The starting design is a 74-residue minibinder directed at a BLUF domain-containing protein from Alphaproteobacteria.

Target sequence: MLFRIIYSSRITRFLSRQELQELCHRASERNRRDNITGLFLCDGVRFLQAIEGEREVVEALMHRIGRDDRHTNISYAYRGFVTDREFPDWSMQEPFGPGDDPTIFVQKVGIDVQNVSNPHLQAQFIGFARLAASSKSRI

Starting binder: MFFFFYLGLGDISFEEFDELVKKNLSPEELYKEAEKYFKKGKYFQAAMVFFYIFFEFGPDVYEKYIKELEKKIQ

Predicted complex (target, then binder):
């Protein structure tokens, strides 16, 4: 059996494009070796991440995530056993922030979840992307 | 969430949700909008509004309103 965690959190400080690229690169390498699949989104205000894999490995990763000072207010949308993976590998979309085209972010997230079979999981990630794209904070 | 019926994504319009987000509604107002979507059979949009509540106001407020809706449809 597989384990999935989906969490949302608030970013505590500005993360440069280079810092996020380094985070993505290191996380991608580690997650591949640990057979962790998922999707990581950042809209400049919040993180949203799904992680899937062997329970002890996923829980150990979540423990490290919980101690990371780049975010706070971790809220679990899901934490439990699942039968099958919804993601083919672990990936991260380019962060969405001031000056970025919101249409591109929404399109890429839609592609990332287009083959997800669970409609609640699709609604969560599509909803995150559209919330980010439509927020008044971006006027 | 387990109350949602599966619907094809190709027929879903997001324009109303996008405009709703711009209004900066309270959790109570968002719940009323989610209830409207649900009663119209727009279950994917209802789910997106509940996850908006989750992202903005946290899991306790989200759970409160999920339970409120569940009571009304039982």
């Amino acid at each position: 059996m597989l384990f999935r965690i989906i969490y949302s959190s608030r970013i505590t400080r500005f993360l440069s494009r280079q810092e996020l690229q380094e985070l993505c690169h290191r996380a991608s390498e580690r997650n591949r070796r640990d057979n962790i699949t998922g999707l990581f989104l950042c809209d400049g205000v919040r993180f949203l991440q799904a992680i899937e894999g062997e329970r002890e490995v996923v829980e150990a990763l979540m423990h490290r995530i919980g101690r990371d000072d780049r975010h706070t207010n971790i809220s679990y949308a899901y934490r439990g056993f699942v039968t099958d993976r919804e993601f083919p590998d672990w990936s991260m979309q380019e962060p969405f922030g001031p000056g970025d085209d919101p249409t591109i972010f929404v399109q890429k997230v839609g592609i990332d979840v287009q083959n997800v079979s669970n409609p609640h999981l699709q609604a969560q990630f599509i909803g995150f992307a559209r919330l980010a794209a439509s927020s008044k904070s971006r006027i | 969430m387990f109350f949602f019926f599966y619907l094809g994504l190709g027929d879903i319009s997001f324009e109303e949700f996008d405009e709703l987000v711009k209004k900066n509604l309270s959790p109570e107002e968002l719940y009323k909008e989610a209830e409207k979507y649900f009663k119209k059979g727009k279950y994917f949009q209802a789910a997106m509004v509940f996850f908006y509540i989750f992202f903005e106001f946290g899991p306790d407020v989200y759970e409160k309103y999920i339970k409120e809706l569940e009571k009304k449809i039982q």

Every structure here is a computational prediction, and every outcome is computed from the modelled interface rather than measured.

The binder lays its third helix across the target. Its Phe44, Met48, Phe51 and Tyr52 cover a helical stretch from target Gln122 to Leu131, while its Phe54, Phe55 and Glu56 reach the neighbouring strands. Binder Phe14, Phe17 and Asp18, in and just before the first helix, gather around target Arg130.

## Candidate 1

The binder bearing Asp18Leu/Phe55Leu is predicted to fall far short of the starting design. Leu18 still lies against target Arg130 but cannot form the aspartate's salt bridge. Phe55 fills a site among target Ser8, Leu48, Phe128 and Leu131, whereas the smaller leucine meets only target Arg46, and the binder shifts. Either loss could be responsible, and the starting design remains the current lead.

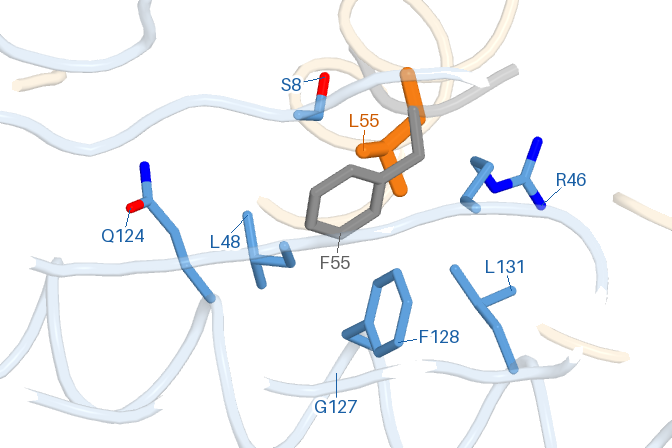
Phe55Leu, with the old side chain gray, the new one orange, and target residues including Arg46, Leu48, Phe128 and Leu131 blue. The close-ups each come from a single predicted structure, whose polar contacts are dashed; the text goes by what most predictions agree on, which may be fewer bonds.

## Candidate 2

Variant Phe44Pro/Met48His/Tyr52Asp gives a large loss in predicted affinity. The original residues form a largely nonpolar face against target Ala123, Ile126, Gly127 and Leu131. The variant cannot be placed reliably, so its contacts are unknown. Proline may distort the binder's third helix, and histidine and aspartate probably suit this surface poorly.

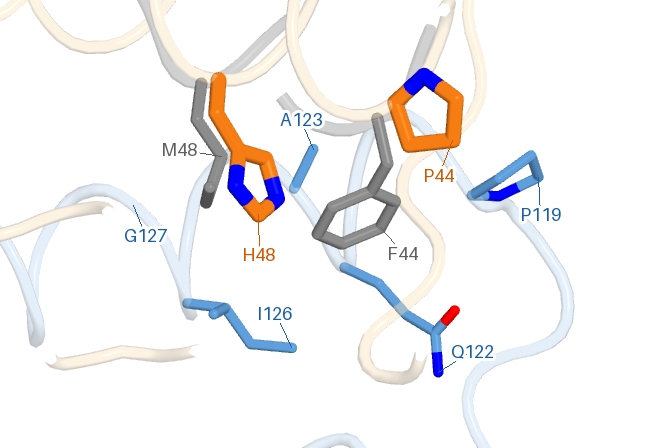
Met48His and Phe44Pro, laid onto the earlier design's pose, near target Gln122, Ala123, Ile126 and Gly127.

## Candidate 3

At first look, Tyr6Thr/Phe14Gly/Asp18Thr seems to hurt predicted binding badly. Glycine removes the ring that rests on target Ile126 and Arg130. Thr18 trades the salt bridge to that arginine for a hydrogen bond to target Ser134, and the binder moves. Position 6 has no stable contact in either form, which points to the other two edits as likelier causes.

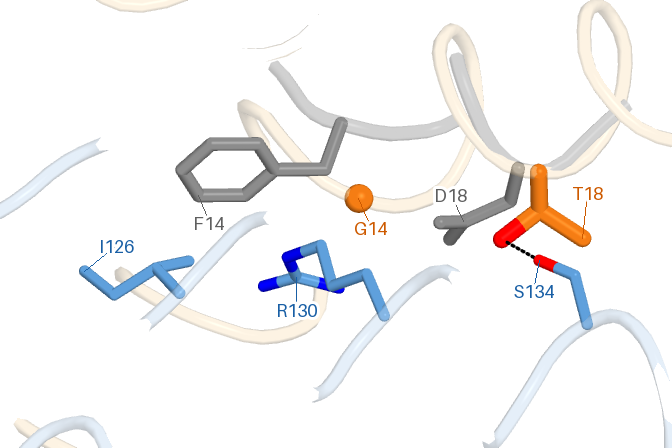
Asp18Thr and Phe14Gly beside target Ile126, Arg130 and Ser134.

## Candidate 4

For Leu9Thr/Phe14Asp/Phe51Asn, the prediction signals a possible affinity loss, and a large one. Asp14 gains a salt bridge to target Arg130, and Asn51 a hydrogen bond to the backbone of target Ala123. However, Thr9 lets go of target Gln122, the pose changes, and binder Met48 leaves target Ala123 and Ile126. The new polar bonds apparently cannot repay the lost nonpolar packing.

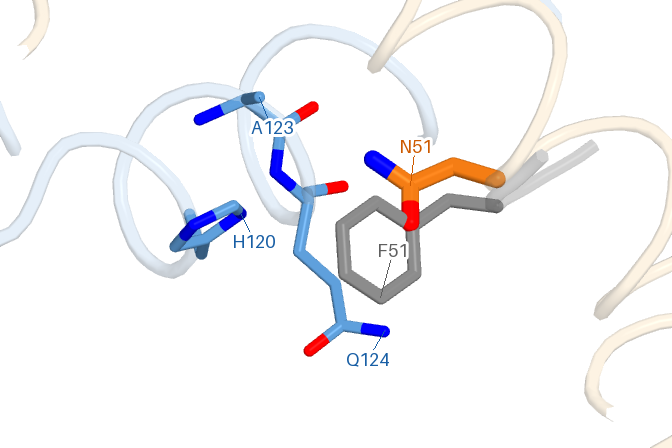
Phe51Asn with target His120, Ala123 and Gln124.

## Candidate 5

With Ala47Leu/Glu56Asp, the binder is expected to bind more tightly. Ala47 only grazes target Ala123, while leucine reaches far enough to press on both it and target His120. Binder Phe51 also gains contact with that alanine. The shorter Asp56 keeps the salt bridge to target Arg46 but gives up the one to target Arg10. Added packing is a plausible source of the gain, though neither edit is tested alone. This candidate becomes the current lead.

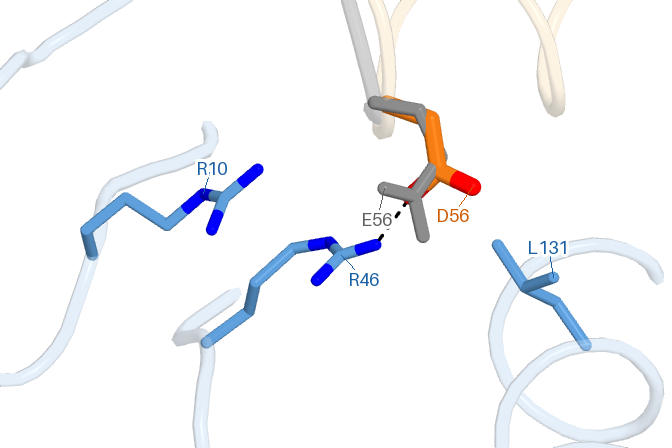
Glu56Asp with target Arg10, Arg46 and Leu131.

## Candidate 6

The binder bearing Leu9Gln/Phe44Tyr is predicted to underperform the current lead by a wide margin. Leu9 rests on target Ile126 in the lead, but glutamine finds no lasting partner. Tyr44 forms hydrogen bonds to target Gln122 and the Ala123 backbone, yet it too loses the isoleucine. Uncovering that nonpolar side chain may cost more than the bonds return.

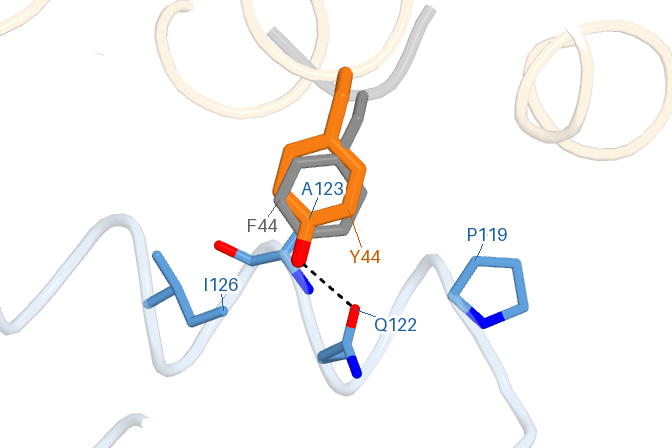
Phe44Tyr among target Pro119, Gln122, Ala123 and Ile126.

## Candidate 7

Variant Met48His/Phe54Ser brings a steep drop in predicted affinity. Met48 spans target Ala123, Ile126, Gly127 and Arg130, and Phe54 covers target Ser75, Tyr76 and Ala77. No dependable pose emerges for the variant. Polar replacements presumably weaken the hold on helix and strand together, although their separate costs are unknown.

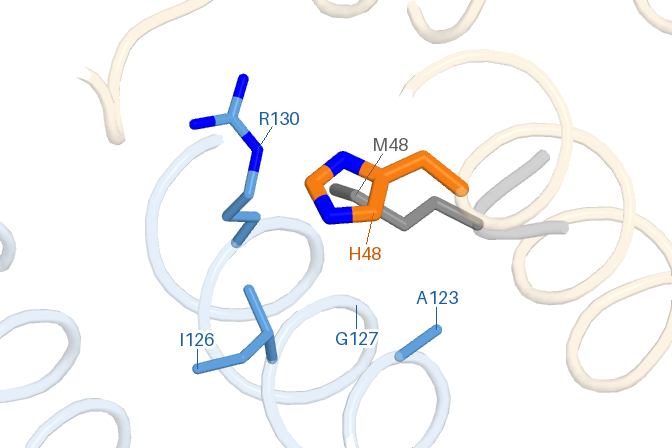
Met48His near target Ala123, Ile126, Gly127 and Arg130.

## Candidate 8

On a first reading, Lys22Glu/Phe44Leu/Phe51Tyr seems to help predicted binding. Tyr51 preserves the ring's packing on target His120, Ala123 and Gln124 and adds hydrogen bonds to the histidine and glutamine. Unlike the earlier asparagine, it supplies a polar group without sacrificing bulk, which may explain the gain, though the edits are not separated.

Leu44 retains target Gln122 and Ala123 but releases Ile126, so that particular contact appears dispensable. Position 22 only brushes target Ser134 before and after. Elsewhere, binder Leu47 reaches target Pro119, and binder Phe55 gains contact with target Arg46 and a backbone hydrogen bond to target Arg10. All three edits pass into the current lead.

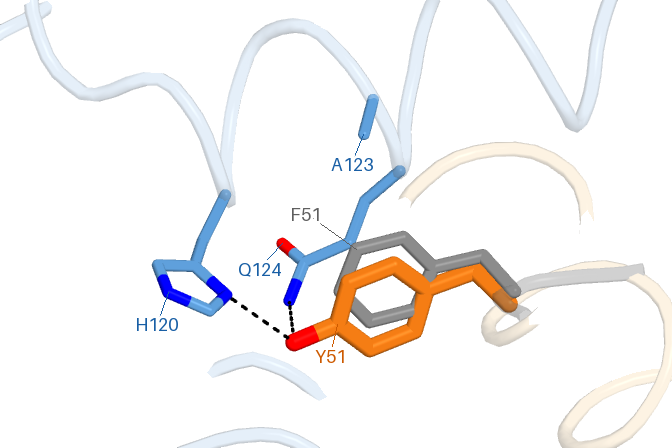
Phe51Tyr with target His120, Ala123 and Gln124.

## Candidate 9

For Phe5Tyr/Val21Phe, the computation points to a possible large loss of affinity. Val21 sits against target Leu131 and Ser134, while the bulkier phenylalanine lies on target Arg130 and Leu131. Binder Leu9, Phe14 and Phe17 lose their respective contacts with target Gln122, Ile126 and Arg130, suggesting that the ring crowds the interface. Tyr5 gives up only a faint touch on target Pro119.

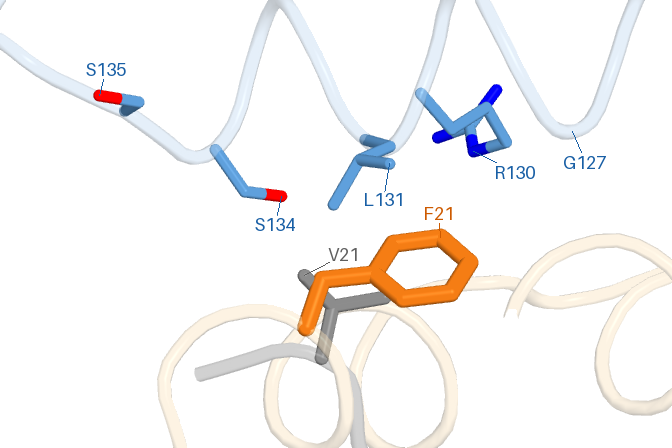
Val21Phe near target Arg130, Leu131 and Ser134.

## Candidate 10

With Met1Leu/Gly8Pro/Lys71Glu, the binder is expected to bind about as tightly as the current lead. Leu1 loses the methionine's contact with target His120, which thus seems to matter little. Positions 8 and 71 make no consistent contact in either form. The edits are not kept.

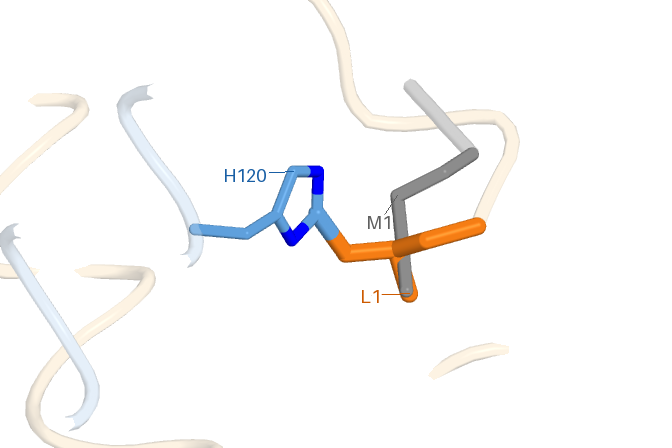
Met1Leu beside target His120.

## Candidate 11

The binder bearing Phe14Trp/Tyr52Phe/Phe54Leu is predicted to trail far behind the current lead. Trp14 touches more of the target helix and Phe52 stays on target Leu131, but Leu54 keeps only Ser75 of the target strand, abandoning Tyr76 and Ala77. The binder shifts, and its Leu9, Leu44 and Leu47 each lose packing. Reduced strand coverage, wedging by the larger tryptophan, or both could be at fault.

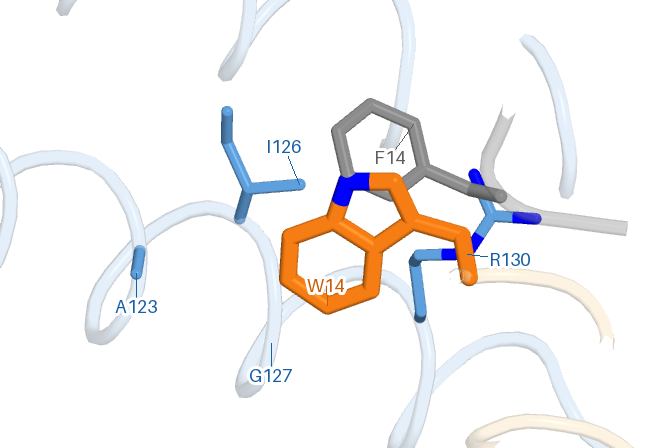
Phe14Trp with target Ala123, Ile126, Gly127 and Arg130.

## Candidate 12

Variant Lys39Asn/Phe57Tyr leaves predicted affinity about level. Neither position engages the target steadily before or after, even though residue 57 belongs to the main binding helix. The current lead stands.

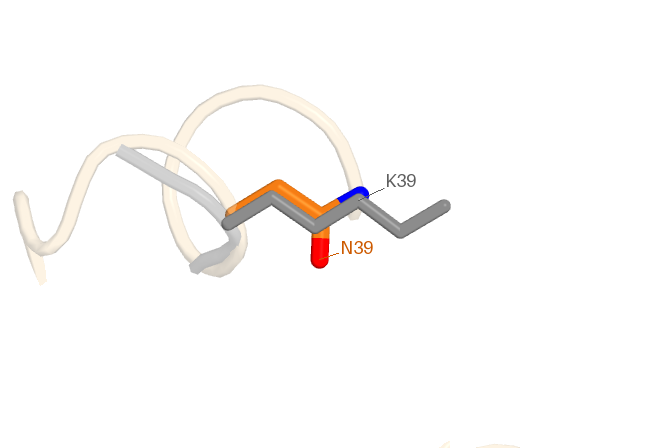
Lys39Asn, with no target residue near enough to draw.

## Candidate 13

At a glance, Pro27Ala/Tyr62Met seems neutral for predicted binding. Old and new residues alike lack steady target contacts. The backbone hydrogen bond from binder Phe55 to target Arg10 disappears without evident cost, suggesting that it contributes little. Neither edit is carried forward.

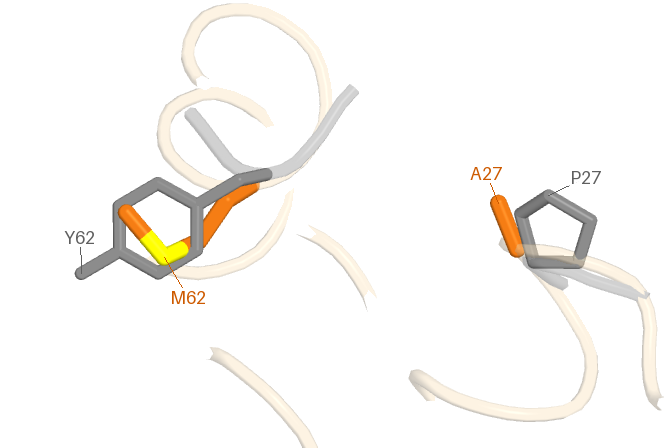
Pro27Ala and Tyr62Met, with no target residue close enough to show.

## Candidate 14

For Met1Tyr/Asp18Tyr, the prediction warns of a possible severe loss of affinity. Tyr1 stays on target His120 and adds a backbone hydrogen bond to it. Tyr18 surrenders the salt bridge to target Arg130 and lies on target Ala133 and Ser134, while binder Leu9 and Leu44 lose packing. Every replacement of Asp18 so far accompanies a large predicted loss, which argues for the importance of its charge, although none is tested alone.

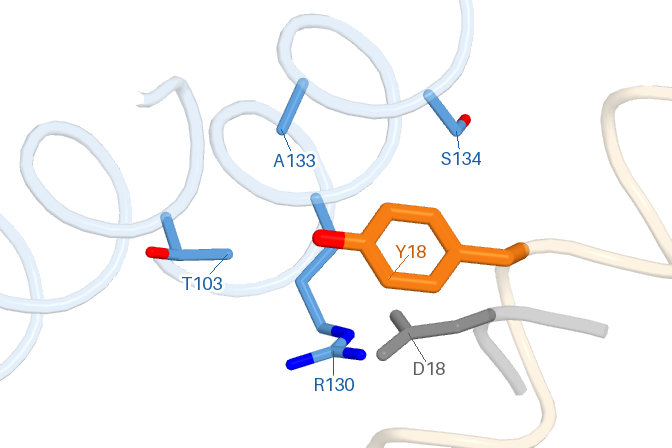
Asp18Tyr near target Arg130, Ala133 and Ser134.

## Candidate 15

With Gly8Pro/Ile66Met, binding is expected to be about as tight as before. Neither site holds the target directly. Binder Glu22 gains hydrogen bonds and packing with target Ser135, and binder Phe55 loses contact with target Arg46, changes that may be minor or may cancel. The current lead is unchanged.

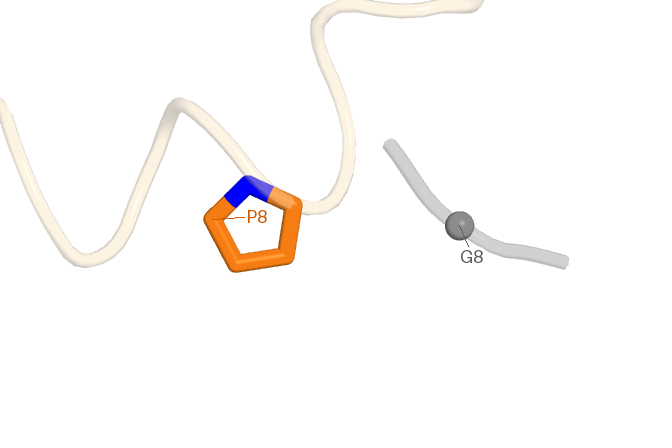
Gly8Pro, with the old binder laid onto the new pose and no target residue near enough to draw.

## Candidate 16

The binder bearing Glu15Ser/Leu20Ile/Ala46Ser is predicted to perform like the current lead. None of these positions has a persistent target contact, and the hydrogen bond between binder Phe55 and target Arg10 again drops out with no apparent penalty. The edits are set aside.

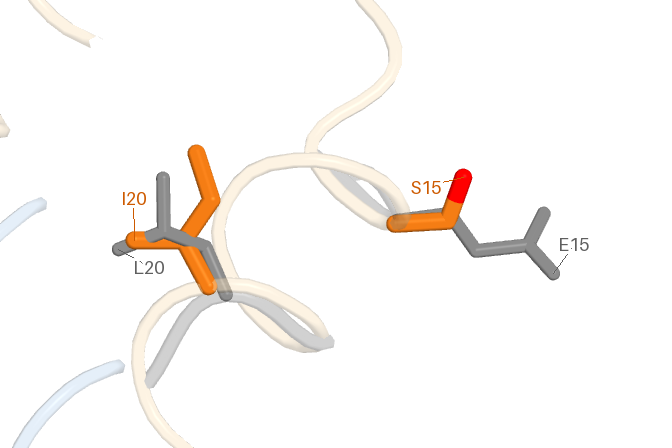
Glu15Ser and Leu20Ile, with no target residue close enough to show.

## The resulting design

The best design is candidate 8, which carries Lys22Glu/Phe44Leu/Ala47Leu/Phe51Tyr/Glu56Asp relative to the start. It is predicted to bind far better than the starting design, and its interface is modelled with confidence.

Final binder: MFFFFYLGLGDISFEEFDELVEKNLSPEELYKEAEKYFKKGKYLQALMVFYYIFFDFGPDVYEKYIKELEKKIQ

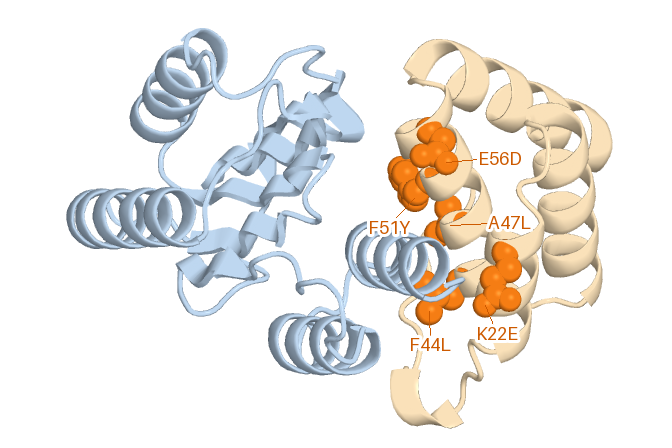
The final complex, with the target pale blue, the binder pale orange and the side chains that differ from the start as orange spheres.

The predictions favor a continuous, mostly nonpolar cover over the target helix from Pro119 to Leu131. The binder's Leu44, Leu47, Met48 and Tyr52 supply it from the third helix, supported by Leu9, Phe14, Phe17 and a compact Val21. They also favor aromatic rings at binder positions 54 and 55, one across target Ser75 to Ala77 and the other between the target's strands and helix.

Polar groups are favored where they supplement this packing: binder Tyr51 bonding to target His120 and Gln124, binder Asp18 pairing with target Arg130, and an acid at binder position 56 facing target Arg46. Since the edits come in groups, these assignments remain inferences. The predictions argue against removing the charge at binder position 18, adding bulk at 21, putting proline in the third helix, or trading nonpolar side chains at 9, 14, 48 and 54 for small or polar ones, even when a new polar bond forms.